# A minibinder for the strand and helix of an ACT domain-containing protein

A helical tyrosine, touched by side chains from across the starting binder's sheet, marked this site on the ACT domain-containing protein of Anaerococcus murdochii. All structures and outcomes here were computed by a predictive model, and none was measured experimentally.

Target sequence: MDKNPIVGMSDVGEFTSFKITEYLMNRKVGYIKNVLDIFQYMHIPVEHIPTSIDSISILVRSEYLEDSSKKSSIVNAINNSFDLDELVVRDFLKSIAIVGEGLKDQMTTALYIISDVLNQNQIKIEYIIQGASNNSLFILINKKDEKLCLKSLYKAIYEDKVLDK

Starting minibinder, 84 residues: GPDVELAAPADVDPSGRRSLHILVLLDEDSALSDDEKLARVLAQVREFARANGLLDSRSYRRSVEYVRSQISPGNFVFSIPGPD

Backbone model:
Amino acid sequence: MDKNPIVGMSDVGEFTSFKITEYLMNRKVGYIKNVLDIFQYMHIPVEHIPTSIDSISILVRSEYLEDSSKKSSIVNAINNSFDLDELVVRDFLKSIAIVGEGLKDQMTTALYIISDVLNQNQIKIEYIIQGASNNSLFILINKKDEKLCLKSLYKAIYEDKVLDK
Amino acid sequence: GPDVELAAPADVDPSGRRSLHILVLLDEDSALSDDEKLARVLAQVREFARANGLLDSRSYRRSVEYVRSQISPGNFVFSIPGPD
């Protein structure tokens, strides 16, 4: 138990990301709120919001975008509301949740092993999000790699026991 | 590919206690309903538990309830701890 901090791993859904890039975004008061207002107006729940200095990604479950006009409406609203440098919309993202109370103390070791496994299998990490409670890790990958990702992590963790000291 | 694929290597510690670590993979293009997929998963989980002497364990019963609580079954890994 103490040697392996991971209790479970699961596919927790398919996501679409809206990545907005604008020069000096991090210096503009209310930028994130104004982006989220668009999703609120369209009644779309937002699940993850990774940011960097000049960009923000809005991650939403793809099931809320099955009507293709909704995606177009979001894109148009973003383009009309901001003087942005780039907007990239990405589909086919699968979120793999890796969970366990032991991750609160062993996240660095878990990340090392997970990254090594995914690298050996040539799986690109599209987003990585540490859950706010520190007992979960969300890794977003292209859905084409999901089964290989889970098989490879399963082998490393439970067959080869690389997290068991 | 198969509609439902499972693997469950048993982990045996130095005391001889067995735990199952179950990988569940579901075919996204399957014609099976979510209920049909779940039934196949539960049938295979029971067979793994039977083969490892876990059918009468509280841990197995709790694992069955966990699997049944999935609203729409996706791919996952979970464990059935050995007795005690």

That tyrosine was Tyr154. The binder's second strand lay along its helix, with Leu23 and Leu25 against the stretch from target Lys147 to Tyr154. Binder Asn75 and Val77 paired backbone to backbone with Asp11 and Met9 of a target strand. Each variant was made from the running best and compared with it.

## The helix face and the strand pairing

L25I/E28K/S79E scored far below the starting design. The binder could not be placed reliably, leaving its new contacts unknown. Binder Glu28 had formed a salt bridge with target Lys143, which a lysine would be expected to repel, but the other mutations may have shared the blame.

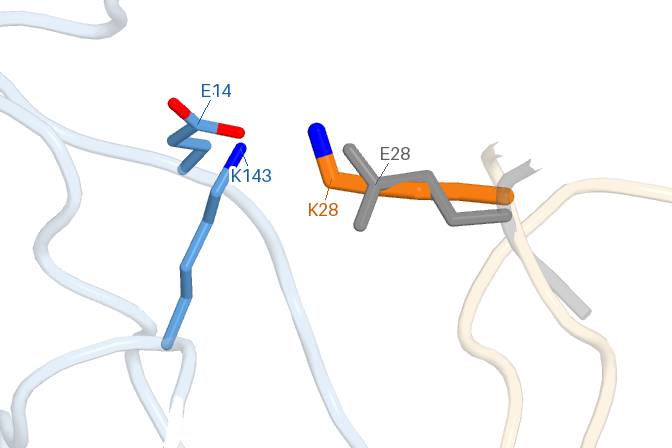
E28K beside target Glu14 and Lys143, with the old side chain gray, the new one orange and target residues blue. Throughout, dashed lines are the polar contacts of just the one model drawn; the discussion ignores those that don't recur across predictions.

P9H/L23D was strongly disfavored by the calculation. No dependable complex emerged. Binder Pro9 had rested on target Tyr154, and Leu23 on target Leu150, Lys151 and Tyr154. Burying an aspartate's charge on this largely nonpolar surface was a plausible cost, though not separable from that of the histidine.

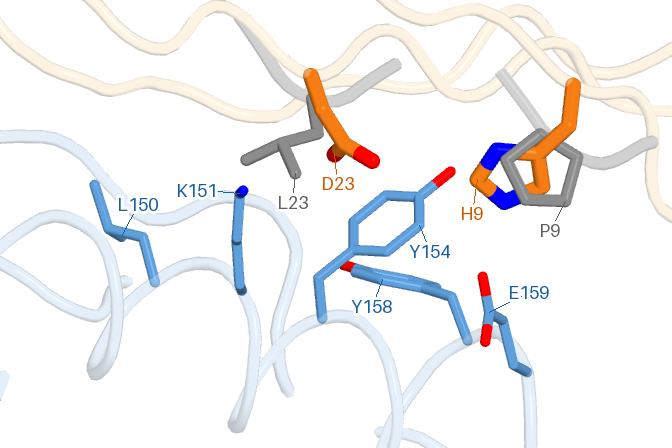
L23D and P9H, overlaid on the earlier design's pose, with target Leu150, Lys151, Tyr154, Tyr158 and Glu159.

A10V/N75D ranked better and became the running best. Binder Asp75 kept the backbone hydrogen bond to target Asp11 and gained a salt bridge with Lys147, while giving up the hydrogen bond to Glu146. The new charge pair may have outweighed the closeness of those acidic target residues. Binder position 10 made no lasting contact before or after, although valine could have steadied its strand.

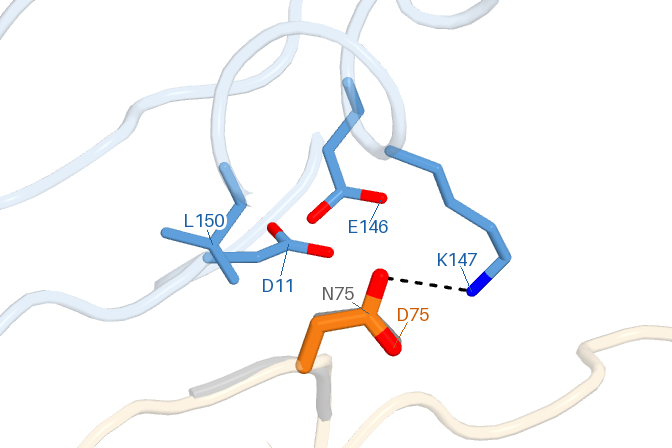
N75D with target Asp11, Glu146, Lys147 and Leu150.

## The charged rims

D11E/R61E/S79T scored about level with the running best and was not kept. Binder residue 11 lost its salt bridge with target Lys161 and sat near the like-charged Asp164, suggesting that this bridge was dispensable. Binder position 61 stayed off the interface, and position 79 only grazed it.

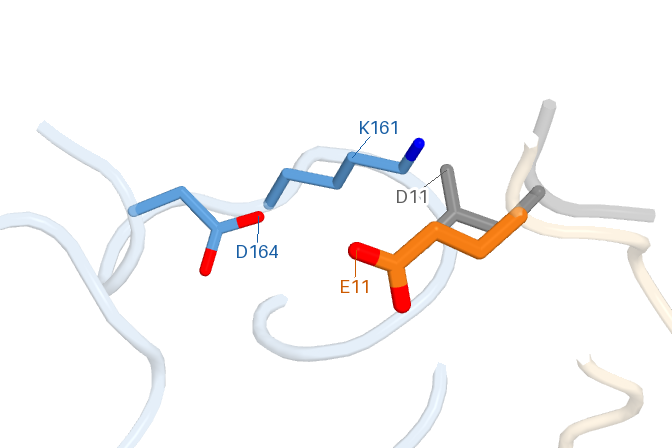
Binder mutation D11E with target Lys161 and Asp164.

With E28W, the modelled interaction got much weaker. In the running best, binder Glu28 had formed salt bridges with target Lys94 and Lys143, whereas the tryptophan lay against Lys143 and Glu146. Binder Val77 also lost touch with target Leu150. In this setting, the ring and some new contacts elsewhere apparently did not repay the losses.

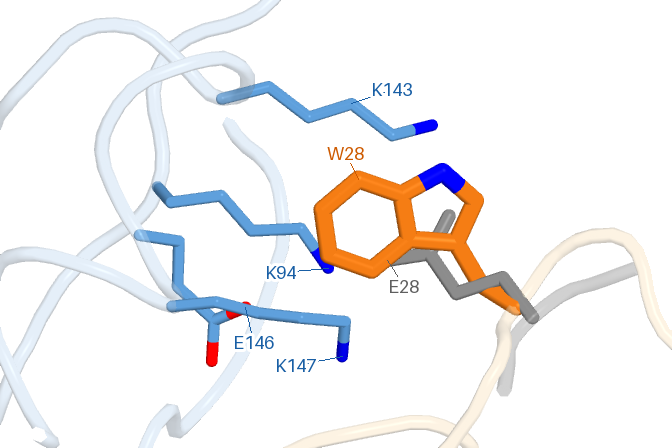
E28W with target Lys94, Lys143, Glu146 and Lys147.

## Beside the target strand

G74L/F76L ranked worse than the running best. Binder Leu74 made fuller contact with target Asp11, and Leu76 met target Ser10 as the phenylalanine had, but binder Val77 again left target Leu150. Losing either glycine's flexibility in the loop or the broad aromatic ring might have been responsible.

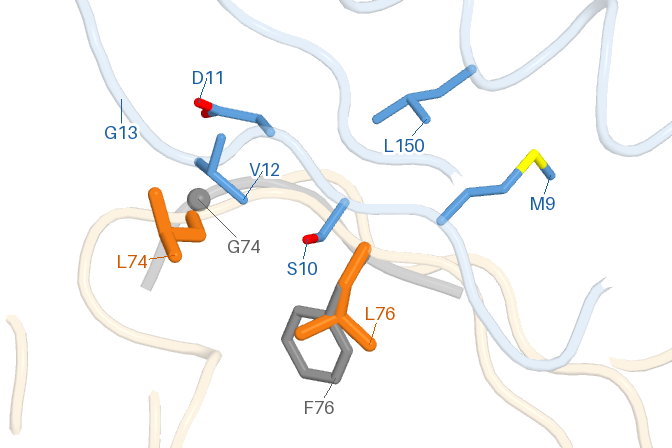
F76L and G74L with target Met9 through Gly13 and Leu150.

L26Q/E28D/F76S scored far below the running best. Its placement on the target was uncertain. Serine removed the ring that had covered target Ser10, aspartate shortened the reach toward target Lys94 and Lys143, and glutamine replaced a leucine whose backbone had bonded to target Lys147. Any of these could have mattered.

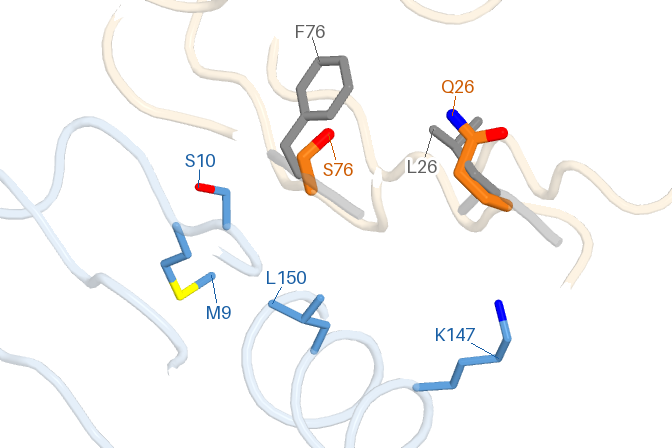
F76S and L26Q with target Met9, Ser10, Lys147 and Leu150.

## The sheet around target Tyr154

P9V was favored by the calculation and was carried forward. Binder Val9 still leaned on target Tyr154, and added a backbone hydrogen bond to it and a contact with Glu159. Proline lacks an amide hydrogen and fits strands poorly, so valine probably helped through its backbone as well as its side chain.

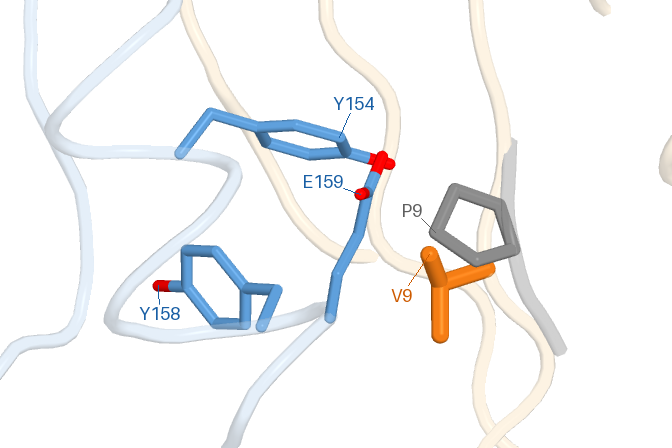
P9V with target Tyr154, Tyr158 and Glu159.

D11W/L23V/E28V ranked far worse than the new running best. The prediction gave no trustworthy arrangement. The binder had lost the acids that paired with target Lys161 and Lys143, and its shorter Val23 may have fallen short of the helix surface that leucine had covered.

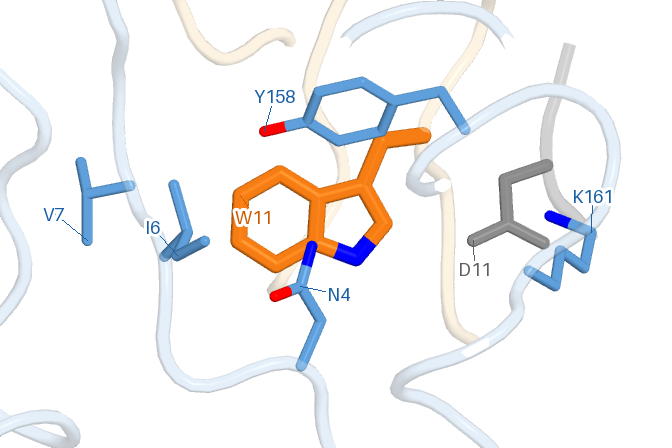
D11W, overlaid on the earlier design's pose, with target Asn4, Ile6, Val7, Tyr158 and Lys161.

I22V left the ranking essentially unchanged and was not adopted. Both residues only brushed target Tyr154, so trimming a methyl group here presumably mattered little to the interface.

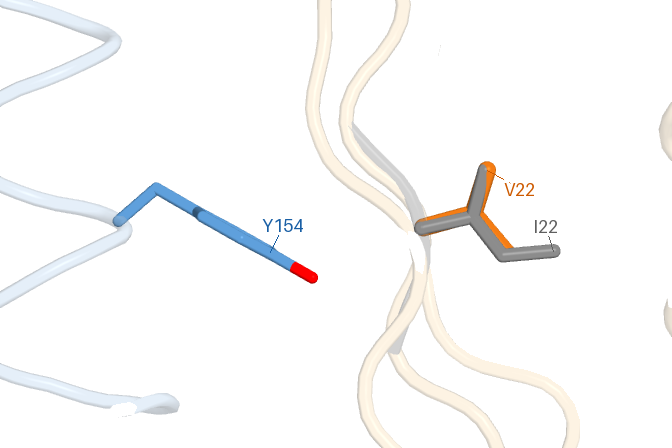
I22V with target Tyr154.

The calculation heavily disfavored A8V/L26I/F76W. No binding mode was well defined. Binder Ala8 had been marginal to the site, while Leu26 had bonded through its backbone to target Lys147 and Phe76 had met target Ser10. Extra branching or the larger ring may have disturbed the sheet, but the contacts did not identify a cause.

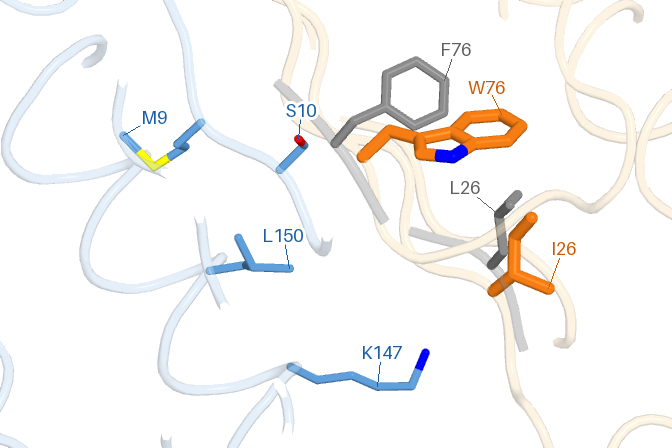
F76W and L26I with target Met9, Ser10, Lys147 and Leu150.

A8L/L23V/D75A also scored far below the running best. The binder had no convincing position on the target. Alanine removed the charge that had paired with target Lys147, and valine again shortened the side chain facing target Leu150, Lys151 and Tyr154. Neither effect was isolated from the added bulk at binder position 8.

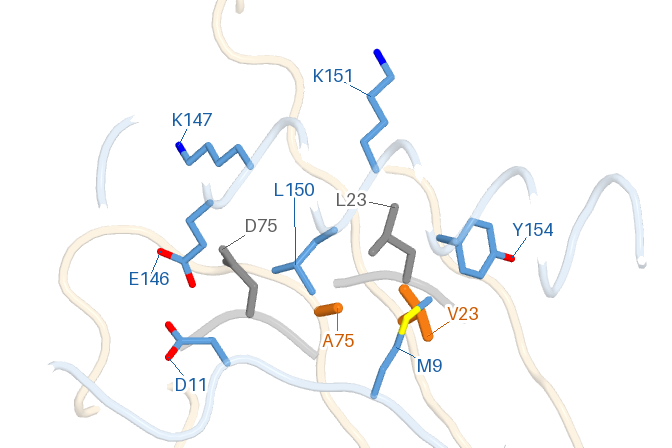
D75A and L23V with target Met9, Asp11, Glu146, Lys147, Leu150, Lys151 and Tyr154.

## The binder's loops and adjoining strands

E28W/S59N/Q70H scored above the running best and replaced it. Binder Trp28 exchanged the salt bridge with target Lys143 for packing against Lys94, Lys143 and Glu146, and an indole can sit well along lysine side chains. Binder Asn59 made no lasting contact, and His70 only skimmed target Ser10. E28W alone had fared far worse, so the difference may have come from its companions or from the Val9 now in the binder. The contacts did not settle which.

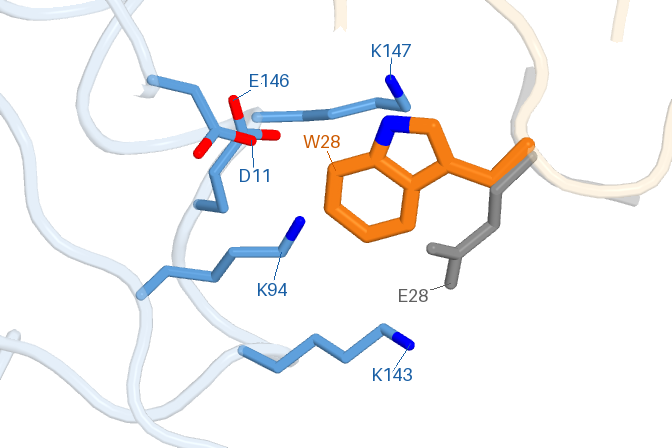
E28W with target Asp11, Lys94, Lys143, Glu146 and Lys147.

L23H/D75S ranked far worse than this running best. The complex was too uncertain to interpret. Histidine brought a polar ring where binder Leu23 had met target Lys151 and Tyr154, and serine could not keep the salt bridge to target Lys147. Either change could have been costly.

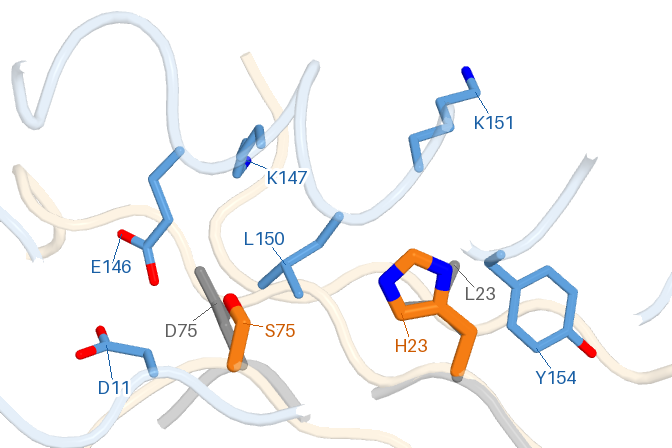
D75S and L23H with target Asp11, Glu146, Lys147, Leu150, Lys151 and Tyr154.

L25V/P73A made the modelled interaction much weaker. Binder Val25 still reached target Lys151, but Ala73 lost the proline's contact with target Val12 and Gly13. Binder Trp28 also parted from target Lys94, and binder Asp75 no longer nestled against target Glu146. This hinted that proline had held the loop in place, though the valine may have contributed.

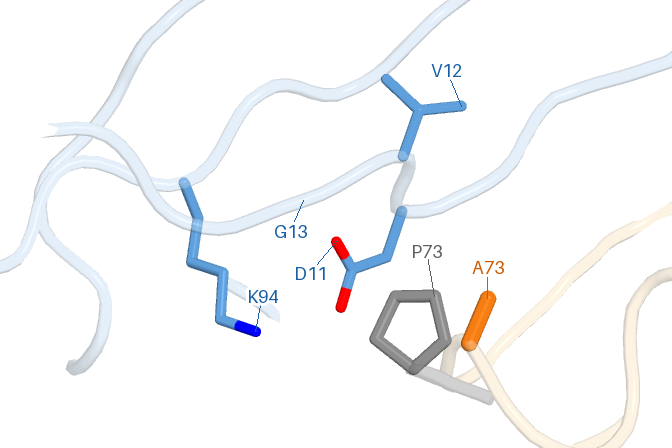
P73A with target Asp11, Val12, Gly13 and Lys94.

V77M was sharply disfavored relative to the running best. Binder Met77 kept the backbone pairing with target Met9 and the packing against Met9, Tyr154 and Tyr158, and also reached Leu150. Binder His70 gained a hydrogen bond to target Ser10. These contacts did not explain the drop; perhaps compact, strand-forming valine suited the space better than flexible methionine.

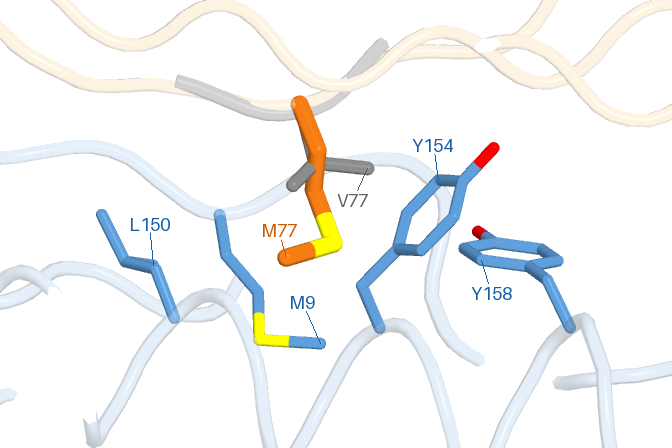
V77M with target Met9, Leu150, Tyr154 and Tyr158.

## The whole interface

The overall best design carried P9V/A10V/E28W/S59N/Q70H/N75D. It ranked far better than the start, and its interface was predicted with confidence.

Final sequence: GPDVELAAVVDVDPSGRRSLHILVLLDWDSALSDDEKLARVLAQVREFARANGLLDSRNYRRSVEYVRSHISPGDFVFSIPGPD

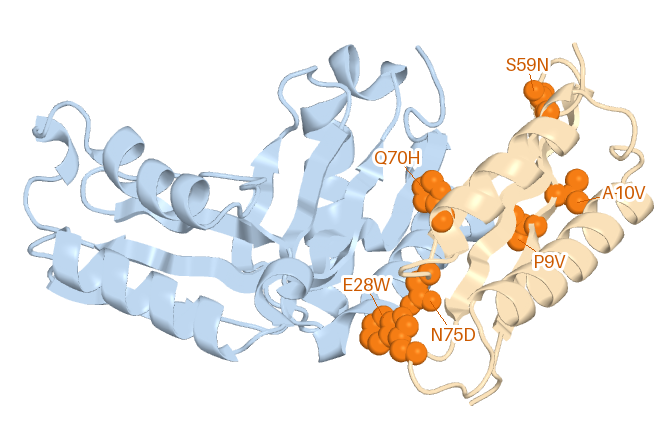
The final complex, with the target pale blue, the binder pale orange and side chains that differ from the start as orange spheres.

The predictions favored a binder that paired its backbone with target Met9 and Asp11 while covering the helix around Tyr154. That cover came from modest aliphatic side chains, binder Val9, Leu23, Leu25 and Val77, with His21 alongside. The clearest evidence, from single mutations, was for valine over proline at position 9 and over methionine at 77.

Around this core, the favored binder had an acid at 75 facing target Lys147, proline at 73 against target Val12 and Gly13, and phenylalanine at 76 over target Ser10, although these preferences rested on combined mutations. Tryptophan at 28 was favored only in combination with other changes.

The predictions argued against polar or shorter replacements for binder Leu23, removing the charge from Asp75 and replacing Leu26 or Phe76, each tested only in combination. They also argued against lengthening Val77 to methionine, which touched more of the target yet ranked far worse.